# Designing a nanobody against a BlaI/MecI/CopY family regulator

The target is a BlaI/MecI/CopY family transcriptional regulator from the PVC group of bacteria, possibly a single domain of it. The site is mostly helical and mixes hydrophobic, polar and charged side chains.

Target sequence: MARKRLDELGHLQQDVMEVIWREGEATVQQVRDALAGRNPAYTTVLSVLQKLEKAGWVTHRQSGRSYIYSALRSREQEGSNALRTFMDRVFRGDPALLLQHLIDDERLSDGDLAALRAMIETRRKERDTDGA

Starting nanobody: QVQLVESGGGLVQAGGSLRLSCAASESTISDYIMGWFRQAPGPEREFVATISRSGGYTYYRNSVKGRFTISRDNAKNTVYLQMNNMKPEDTAVYYCAAIRFRAGTLFLFDMYWGQGTQVTVSS

Predicted structure:
């Protein structure tokens, strides 16, 4: 079975990964504090981090009595992989069709649009590459 | 999170019509790109149609263009798939999907699926 993509993780798992990526590293309690709006139990966050570690998304080191978790996978790479898979599945890999569906979404930032533009450029370079 | 329930499936003769509905609960669909996918016997769900948040943009699989129409009614929290001139190849379990990109990033998105509704087209 292929290793899970970011979009295949559970929603709390995705939230936990976003916290780790934003903070660089975190203890269970620090992750829990960052997710206060969801109000997860400590043991729930611990269980998610343990599952993520077993699946190769995070690792830990011990610092005193606490485990400090850090990411093993790049946010940019995993997000790009998940978005590419979605585009292939829904828009035949055409980022222009995705852009059309997003053009009226006022929640997108200039950074979001730059990321989409970069994906378009990457696909153009891949087609231009002469692989022999 | 958003829960999706499809309805309107059933048995139809080739050339006939069916209308699928996808009712959402626990969240409004106004923030979601909505779509229909289908799975015949085989390994993967295939794309059928998508519709933007506002309904201003739609996209269809080539084999259903001109026969199927996706629409949404955000006030009723419902997405529809009108299927006309149906063919035996349209036989599948049809799934509603809701897709939302998280604020501030294209790298994280939620994709929610309904339970599916069986559509069978007899010759």
């Amino acid at each position: 079975m292929a290793r899970k993509r970011l979009d295949e993780l559970g929603h709390l798992q995705q939230d936990v990964m976003e916290v780790i990526w934003r903070e660089g590293e975190a203890t269970v309690q620090q992750v829990r504090d960052a997710l206060a709006g969801r109000n997860p139990a400590y043991t729930t966050v611990l269980s998610v981090l343990q599952k993520l570690e077993k699946a190769g998304w995070v690792t830990h080191r011990q610092s005193g009595r606490s485990y400090i978790y850090s990411a093993l996978r790049s946010r940019e790479q995993e997000g790009s992989n998940a978005l590419r898979t979605f585009m292939d599945r829904v828009f035949r890999g055409d980022p222009a069709l995705l852009l059309q569906h997003l053009i009226d979404d006022e929640r997108l930032s200039d950074g979001d649009l730059a990321a989409l533009r970069a994906m378009i450029e990457t696909r153009r370079k891949e087609r231009d590459t002469d692989g022999a | 999170q958003v829960q999706l329930v499809e309805s309107g499936g059933g048995l139809v003769q080739a050339g006939g019509s069916l209308r699928l509905s996808c009712a959402a609960s626990e969240s409004t669909i106004s923030d979601y790109i909505m779509g229909w996918f289908r799975q015949a016997p085989g390994p993967e769900r295939e794309f059928v149609a998508t519709i933007s948040r506002s309904g201003g943009y739609t996209y269809y699989r080539n084999s259903v263009k001109g026969r199927f129409t996706i629409s949404r009614d955000n006030a009723k929290n419902t997405v529809y798939l009108q299927m006309n001139n149906m063919k035996p190849e349209d036989t599948a379990v049809y799934y509603c999907a809701a897709i939302r990109f998280r604020a501030g990033t294209l790298f994280l998105f939620d994709m929610y699926w309904g339970q599916g509704t069986q559509v069978t087209v007899s010759s």

All structures and binding effects here are computed rather than measured. Numbering runs sequentially along each chain, without an antibody scheme. Each trial modifies the incumbent, the best design so far, beginning with a nanobody that has no reliable placement on the target.

1. Problem: What does Y57->F + F101->S + F109->R do in the binding loops CDR2 and CDR3? Solution: It ranks lower, so the starting design stays. Two CDR3 rings give way to polar side chains, but with neither design reliably placed, contacts cannot explain the drop.

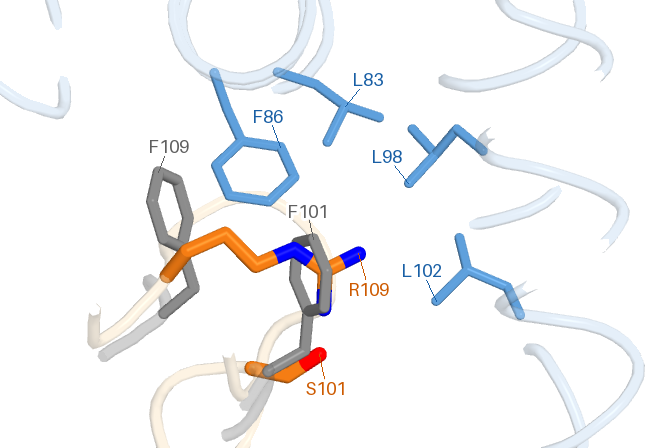
F109->R and F101->S near target L83, F86, L98 and L102, with the old binder overlaid on the new pose, old side chains gray, new ones orange and target residues blue. Here and below, any dashes link polar atoms that lie close in one sampled model; the text counts only contacts that most of the models share.

2. Problem: How does D31->W + Y57->N fare in CDR1 and CDR2? Solution: Computed binding holds about level, and neither change is kept. Binder W31 finds no lasting partner, while N57 only grazes target H101 and D104.

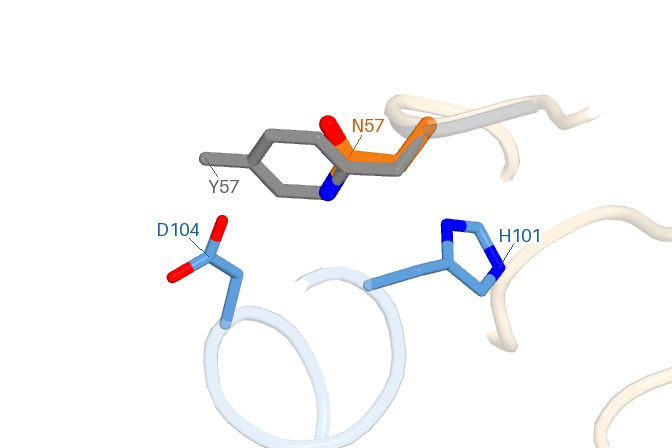
Y57->N near target H101 and D104, with the old binder overlaid on the new pose.

3. Problem: What about Y57->L + R100->A, in CDR2 and CDR3? Solution: The pair is predicted to be harmless but no better, and is dropped. Binder L57 rests against target D104, an unpromising partner for a hydrocarbon, and A100 makes no consistent contact.

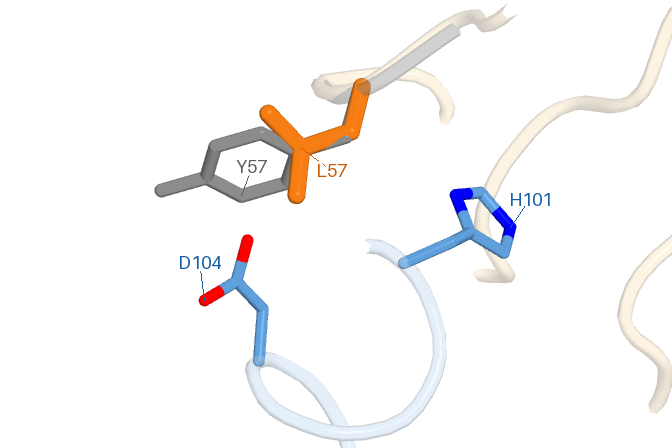
Y57->L near target H101 and D104, with the old binder overlaid on the new pose.

4. Problem: What follows from R53->K + F109->M, in CDR2 and CDR3? Solution: Computed binding goes up, giving a new incumbent with a defined pose. Binder K53 forms a salt bridge with target D105, though it lies near the like-charged R107. Binder M109 meets target F86, and flexible methionine generally suits aromatic surfaces. Either change could be responsible.

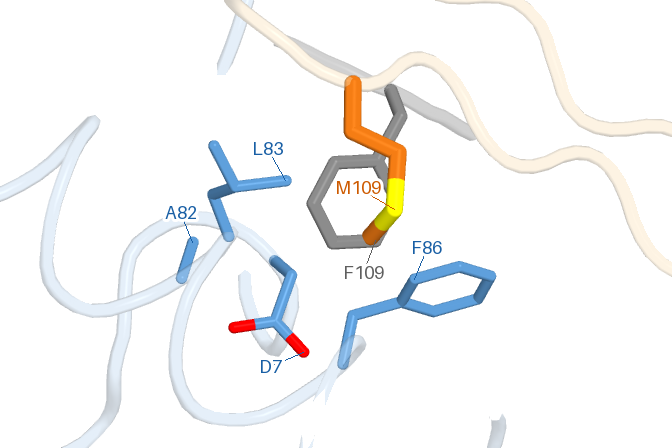
F109->M beside target D7, A82, L83 and F86.

5. Problem: Does K53->R + Y57->F + L106->V, in the same loops, matter? Solution: It ranks about the same and is set aside. Binder R53 keeps lysine's salt bridge to target D105. The ring at binder position 57 shifts from target Q100 and I103 to L97, Q100 and H101, while binder V106 reaches target E76, all without clear benefit.

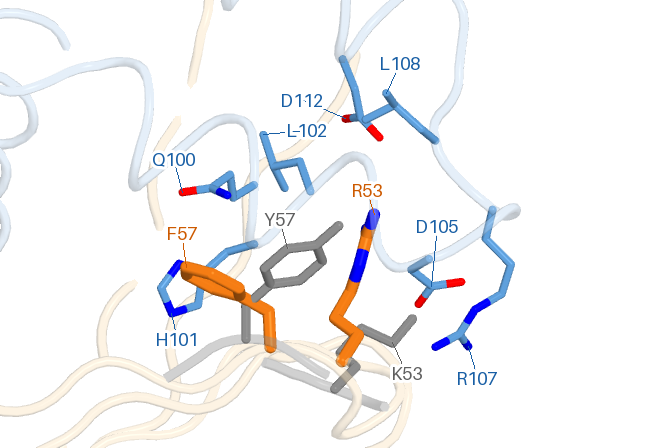
K53->R and Y57->F near target Q100, H101, D105 and R107.

6. Problem: How does CDR3 respond to F101->L + L108->G? Solution: The pair is predicted to destabilize the complex and is rejected. Binder F101 had nestled among target L83, F86, L98 and L102, whereas binder L108 only skimmed the surface. The pose now becomes uncertain, perhaps through lost hydrophobic bulk or glycine's added flexibility.

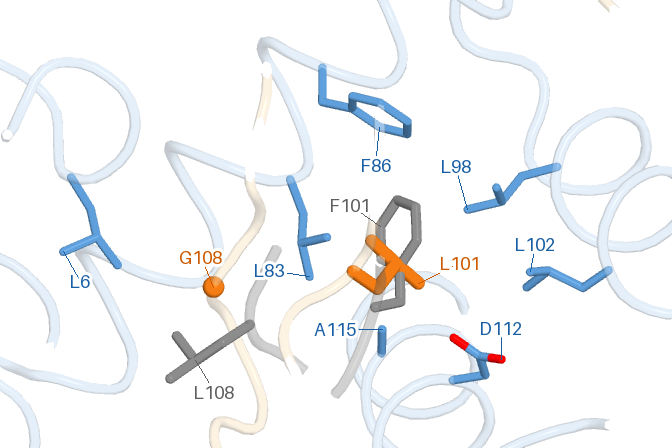
F101->L and L108->G with target L6, L83, F86, L98 and L102.

7. Problem: What does F101->Y + L106->V do in CDR3? Solution: It ranks higher and becomes the incumbent. Binder Y101 keeps target L102 but leaves the rest of that cluster for target L108, hydrogen bonding to its backbone and to D105. Binder V106, like the leucine before it, has no stable contact, while binder R102 gains a hydrogen bond to target Q14. The new hydroxyl may encourage a different loop arrangement, though the pair is not separated.

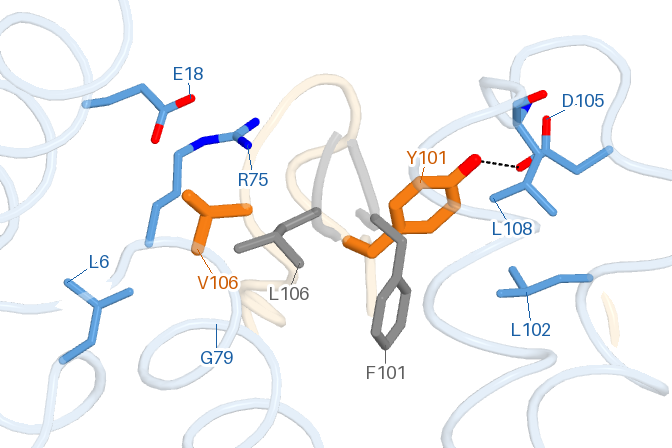
F101->Y and L106->V with target R75, L102, D105 and L108.

8. Problem: How does Y57->N + G104->Q + M111->D fare across CDR2 and CDR3? Solution: It is predicted to stabilize the complex, and all three changes carry forward. Binder D111 retains methionine's contact with target F86 and adds a salt bridge to R89. Binder N57 gives up tyrosine's packing, and Q104 touches only lightly. In the framework, E44 gains a salt bridge to target R92 and F37 meets target F91. Charge pairing plausibly helps, but no change is isolated.

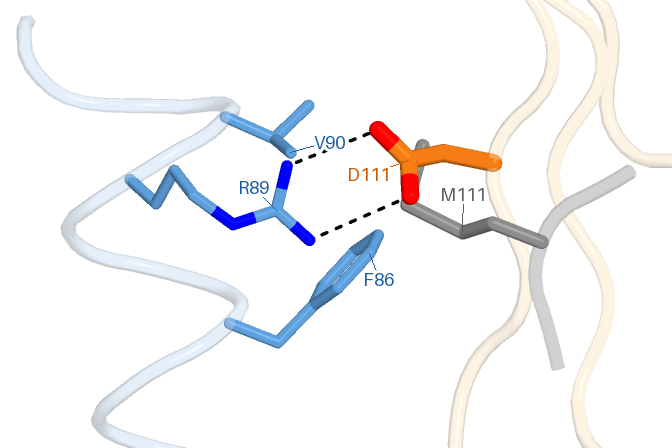
M111->D beside target F86, R89 and V90.

9. Problem: What comes of S52->A + Y59->D + V106->K, in CDR2 and CDR3? Solution: Computed binding goes down sharply, and the incumbent stays. Binder D59 keeps target L97 but loses tyrosine's packing against Q100 and H101 and its hydrogen bond to D104. Binder V106 by now lies against target L108, D112 and L116, whereas lysine ends up near the positive target R75. Lost packing and repulsion probably both contribute.

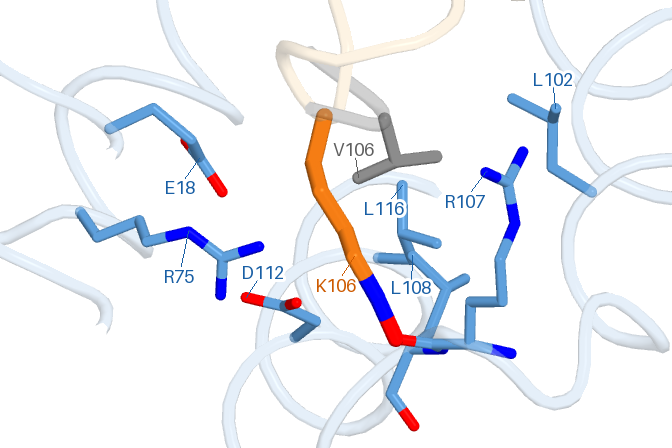
V106->K with target R75, L108, D112 and L116.

10. Problem: What is the effect of Y101->R + F107->K in CDR3? Solution: It is predicted to be harmful and is discarded. Binder R101 forms salt bridges with target E106 and D112, and K107 with target E76. However, binder F107 had covered target R75, G79, S80, L83 and A115, of which lysine keeps only G79. The new charge pairs apparently cannot repay the lost packing.

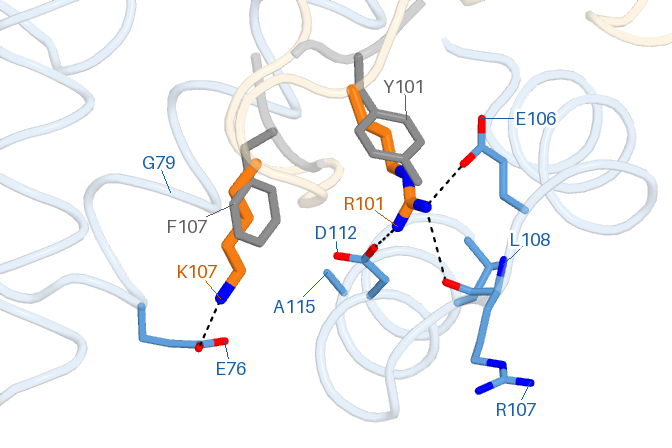
F107->K and Y101->R near target E76, G79, E106 and D112.

11. Problem: And Y101->F + F107->W, at the same positions? Solution: This ranks lower, leaving the incumbent in place. Binder F101 still contacts target L102 and L108. The larger W107 reaches target L116 and M119 but leaves R75 and L83, and binder M109 loses target L98. A poorer fit or the missing hydroxyl could be the cause.

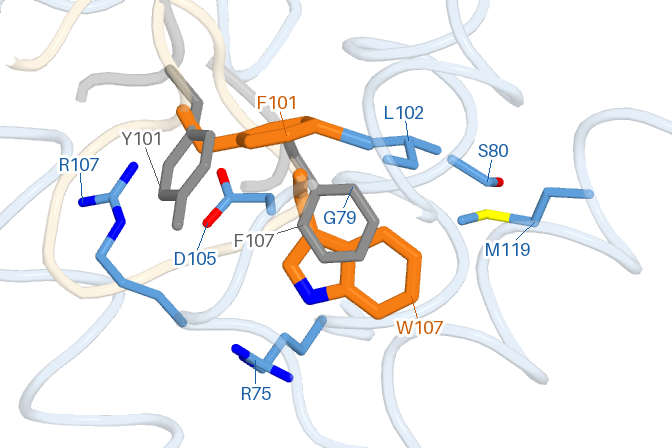
F107->W and Y101->F with target R75, G79, L102 and M119.

12. Problem: Where does A103->S + T105->Y + F107->W, all in CDR3, land? Solution: Computed binding is essentially unchanged, so nothing is adopted. Binder S103 adds a hydrogen bond to target E18, Y105 spreads over target E18, W21, R22 and R75, and W107 extends to target M119. Binder Y101 and V106 both lose target L108, which may cancel those gains.

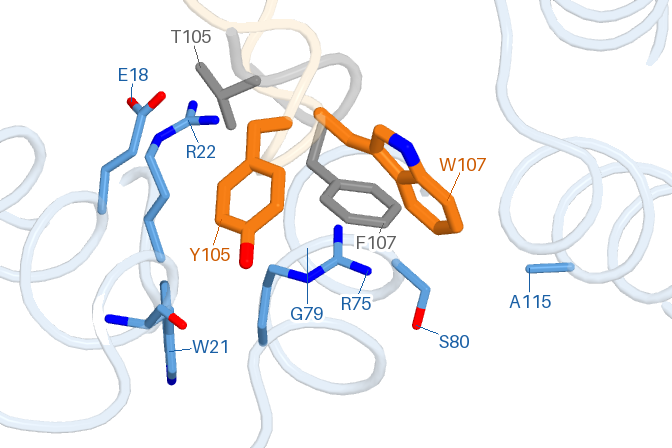
F107->W and T105->Y near target E18, W21, R22, R75 and A115.

13. Problem: What does T105->Y + F107->W do alone? Solution: The pair is predicted to destabilize the complex and is not kept. Binder Y105 contacts target E18, W21 and R75 without the previous trial's hydrogen bonds, and W107 again lacks phenylalanine's contact with target R75. The comparison suggests that A103->S helps in this background, perhaps by positioning the loop.

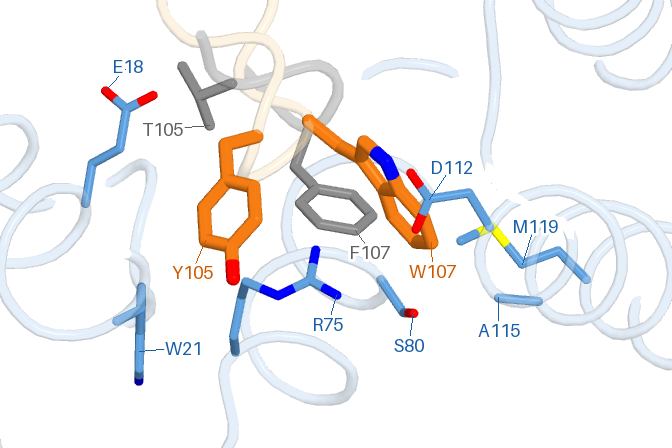
F107->W and T105->Y near target E18, W21, R75 and M119.

14. Problem: How does the CDR3 pairing Y101->F + T105->Y compare? Solution: Computed binding goes down, and the incumbent remains. Binder F101 retains target L102 and L108, while Y105 packs only against target E18. Binder V106 loses target L108 and L116, and F107 loses target R75, suggesting that the changes unsettle nearby residues.

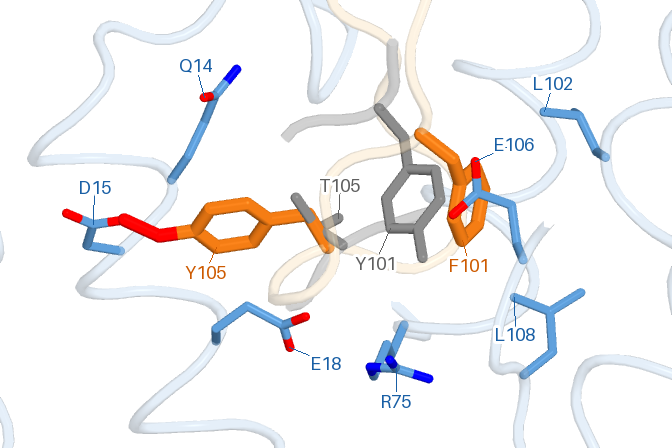
Y101->F and T105->Y with target E18, L102, E106 and L108.

15. Problem: What happens with L108->R + M109->F + D111->Q in CDR3? Solution: It ranks far lower and is rejected. In the incumbent, binder L108 lies against target L6, D7 and Q14, M109 sits among target L83, F86, L98 and L102, and D111 pairs with target R89. The variant has no dependable pose, so added charge, a rigid ring and a lost salt bridge all remain possible causes.

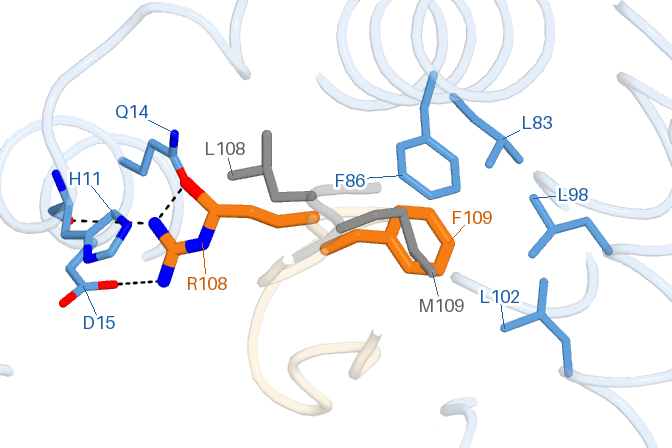
M109->F and L108->R with target Q14, L83, F86, L98 and L102.

The best design comes from trial 8 and carries R53->K + Y57->N + F101->Y + G104->Q + L106->V + F109->M + M111->D. It ranks far higher than the start, with moderate confidence in its predicted interface.

Final sequence: QVQLVESGGGLVQAGGSLRLSCAASESTISDYIMGWFRQAPGPEREFVATISKSGGNTYYRNSVKGRFTISRDNAKNTVYLQMNNMKPEDTAVYYCAAIRYRAQTVFLMDDYWGQGTQVTVSS

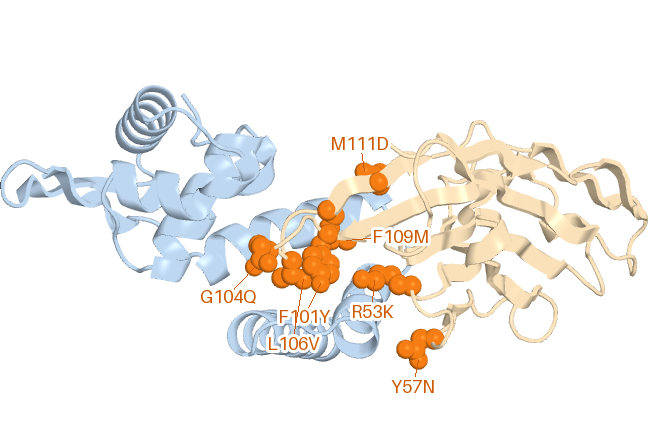
The final complex, with the target pale blue, the binder pale orange and side chains that differ from the start as orange spheres.

The predictions favor a binder that lays a largely hydrophobic CDR3 across this target's helices. That means flexible M109 against target L83, F86, L98 and L102, aromatic F107 over target G79, S80 and A115, Y101 and compact V106 beside target L108, and a leucine at binder position 108 near target L6. Around this core, they favor aromatic Y59 along target L97, Q100 and H101, hydrogen bonds from R102 to target H11 and Q14, and acidic D111 and E44 opposite target R89 and R92. Framework F37 and W113 add packing around target V90.

The predictions disfavor combinations that put charges in place of the packing residues at binder positions 59, 101 and 106 through 109, even when new salt bridges form. Larger rings at 105 and 107 bring no net predicted gain. Because the changes come in groups, these preferences are firmer for combinations than for any single residue.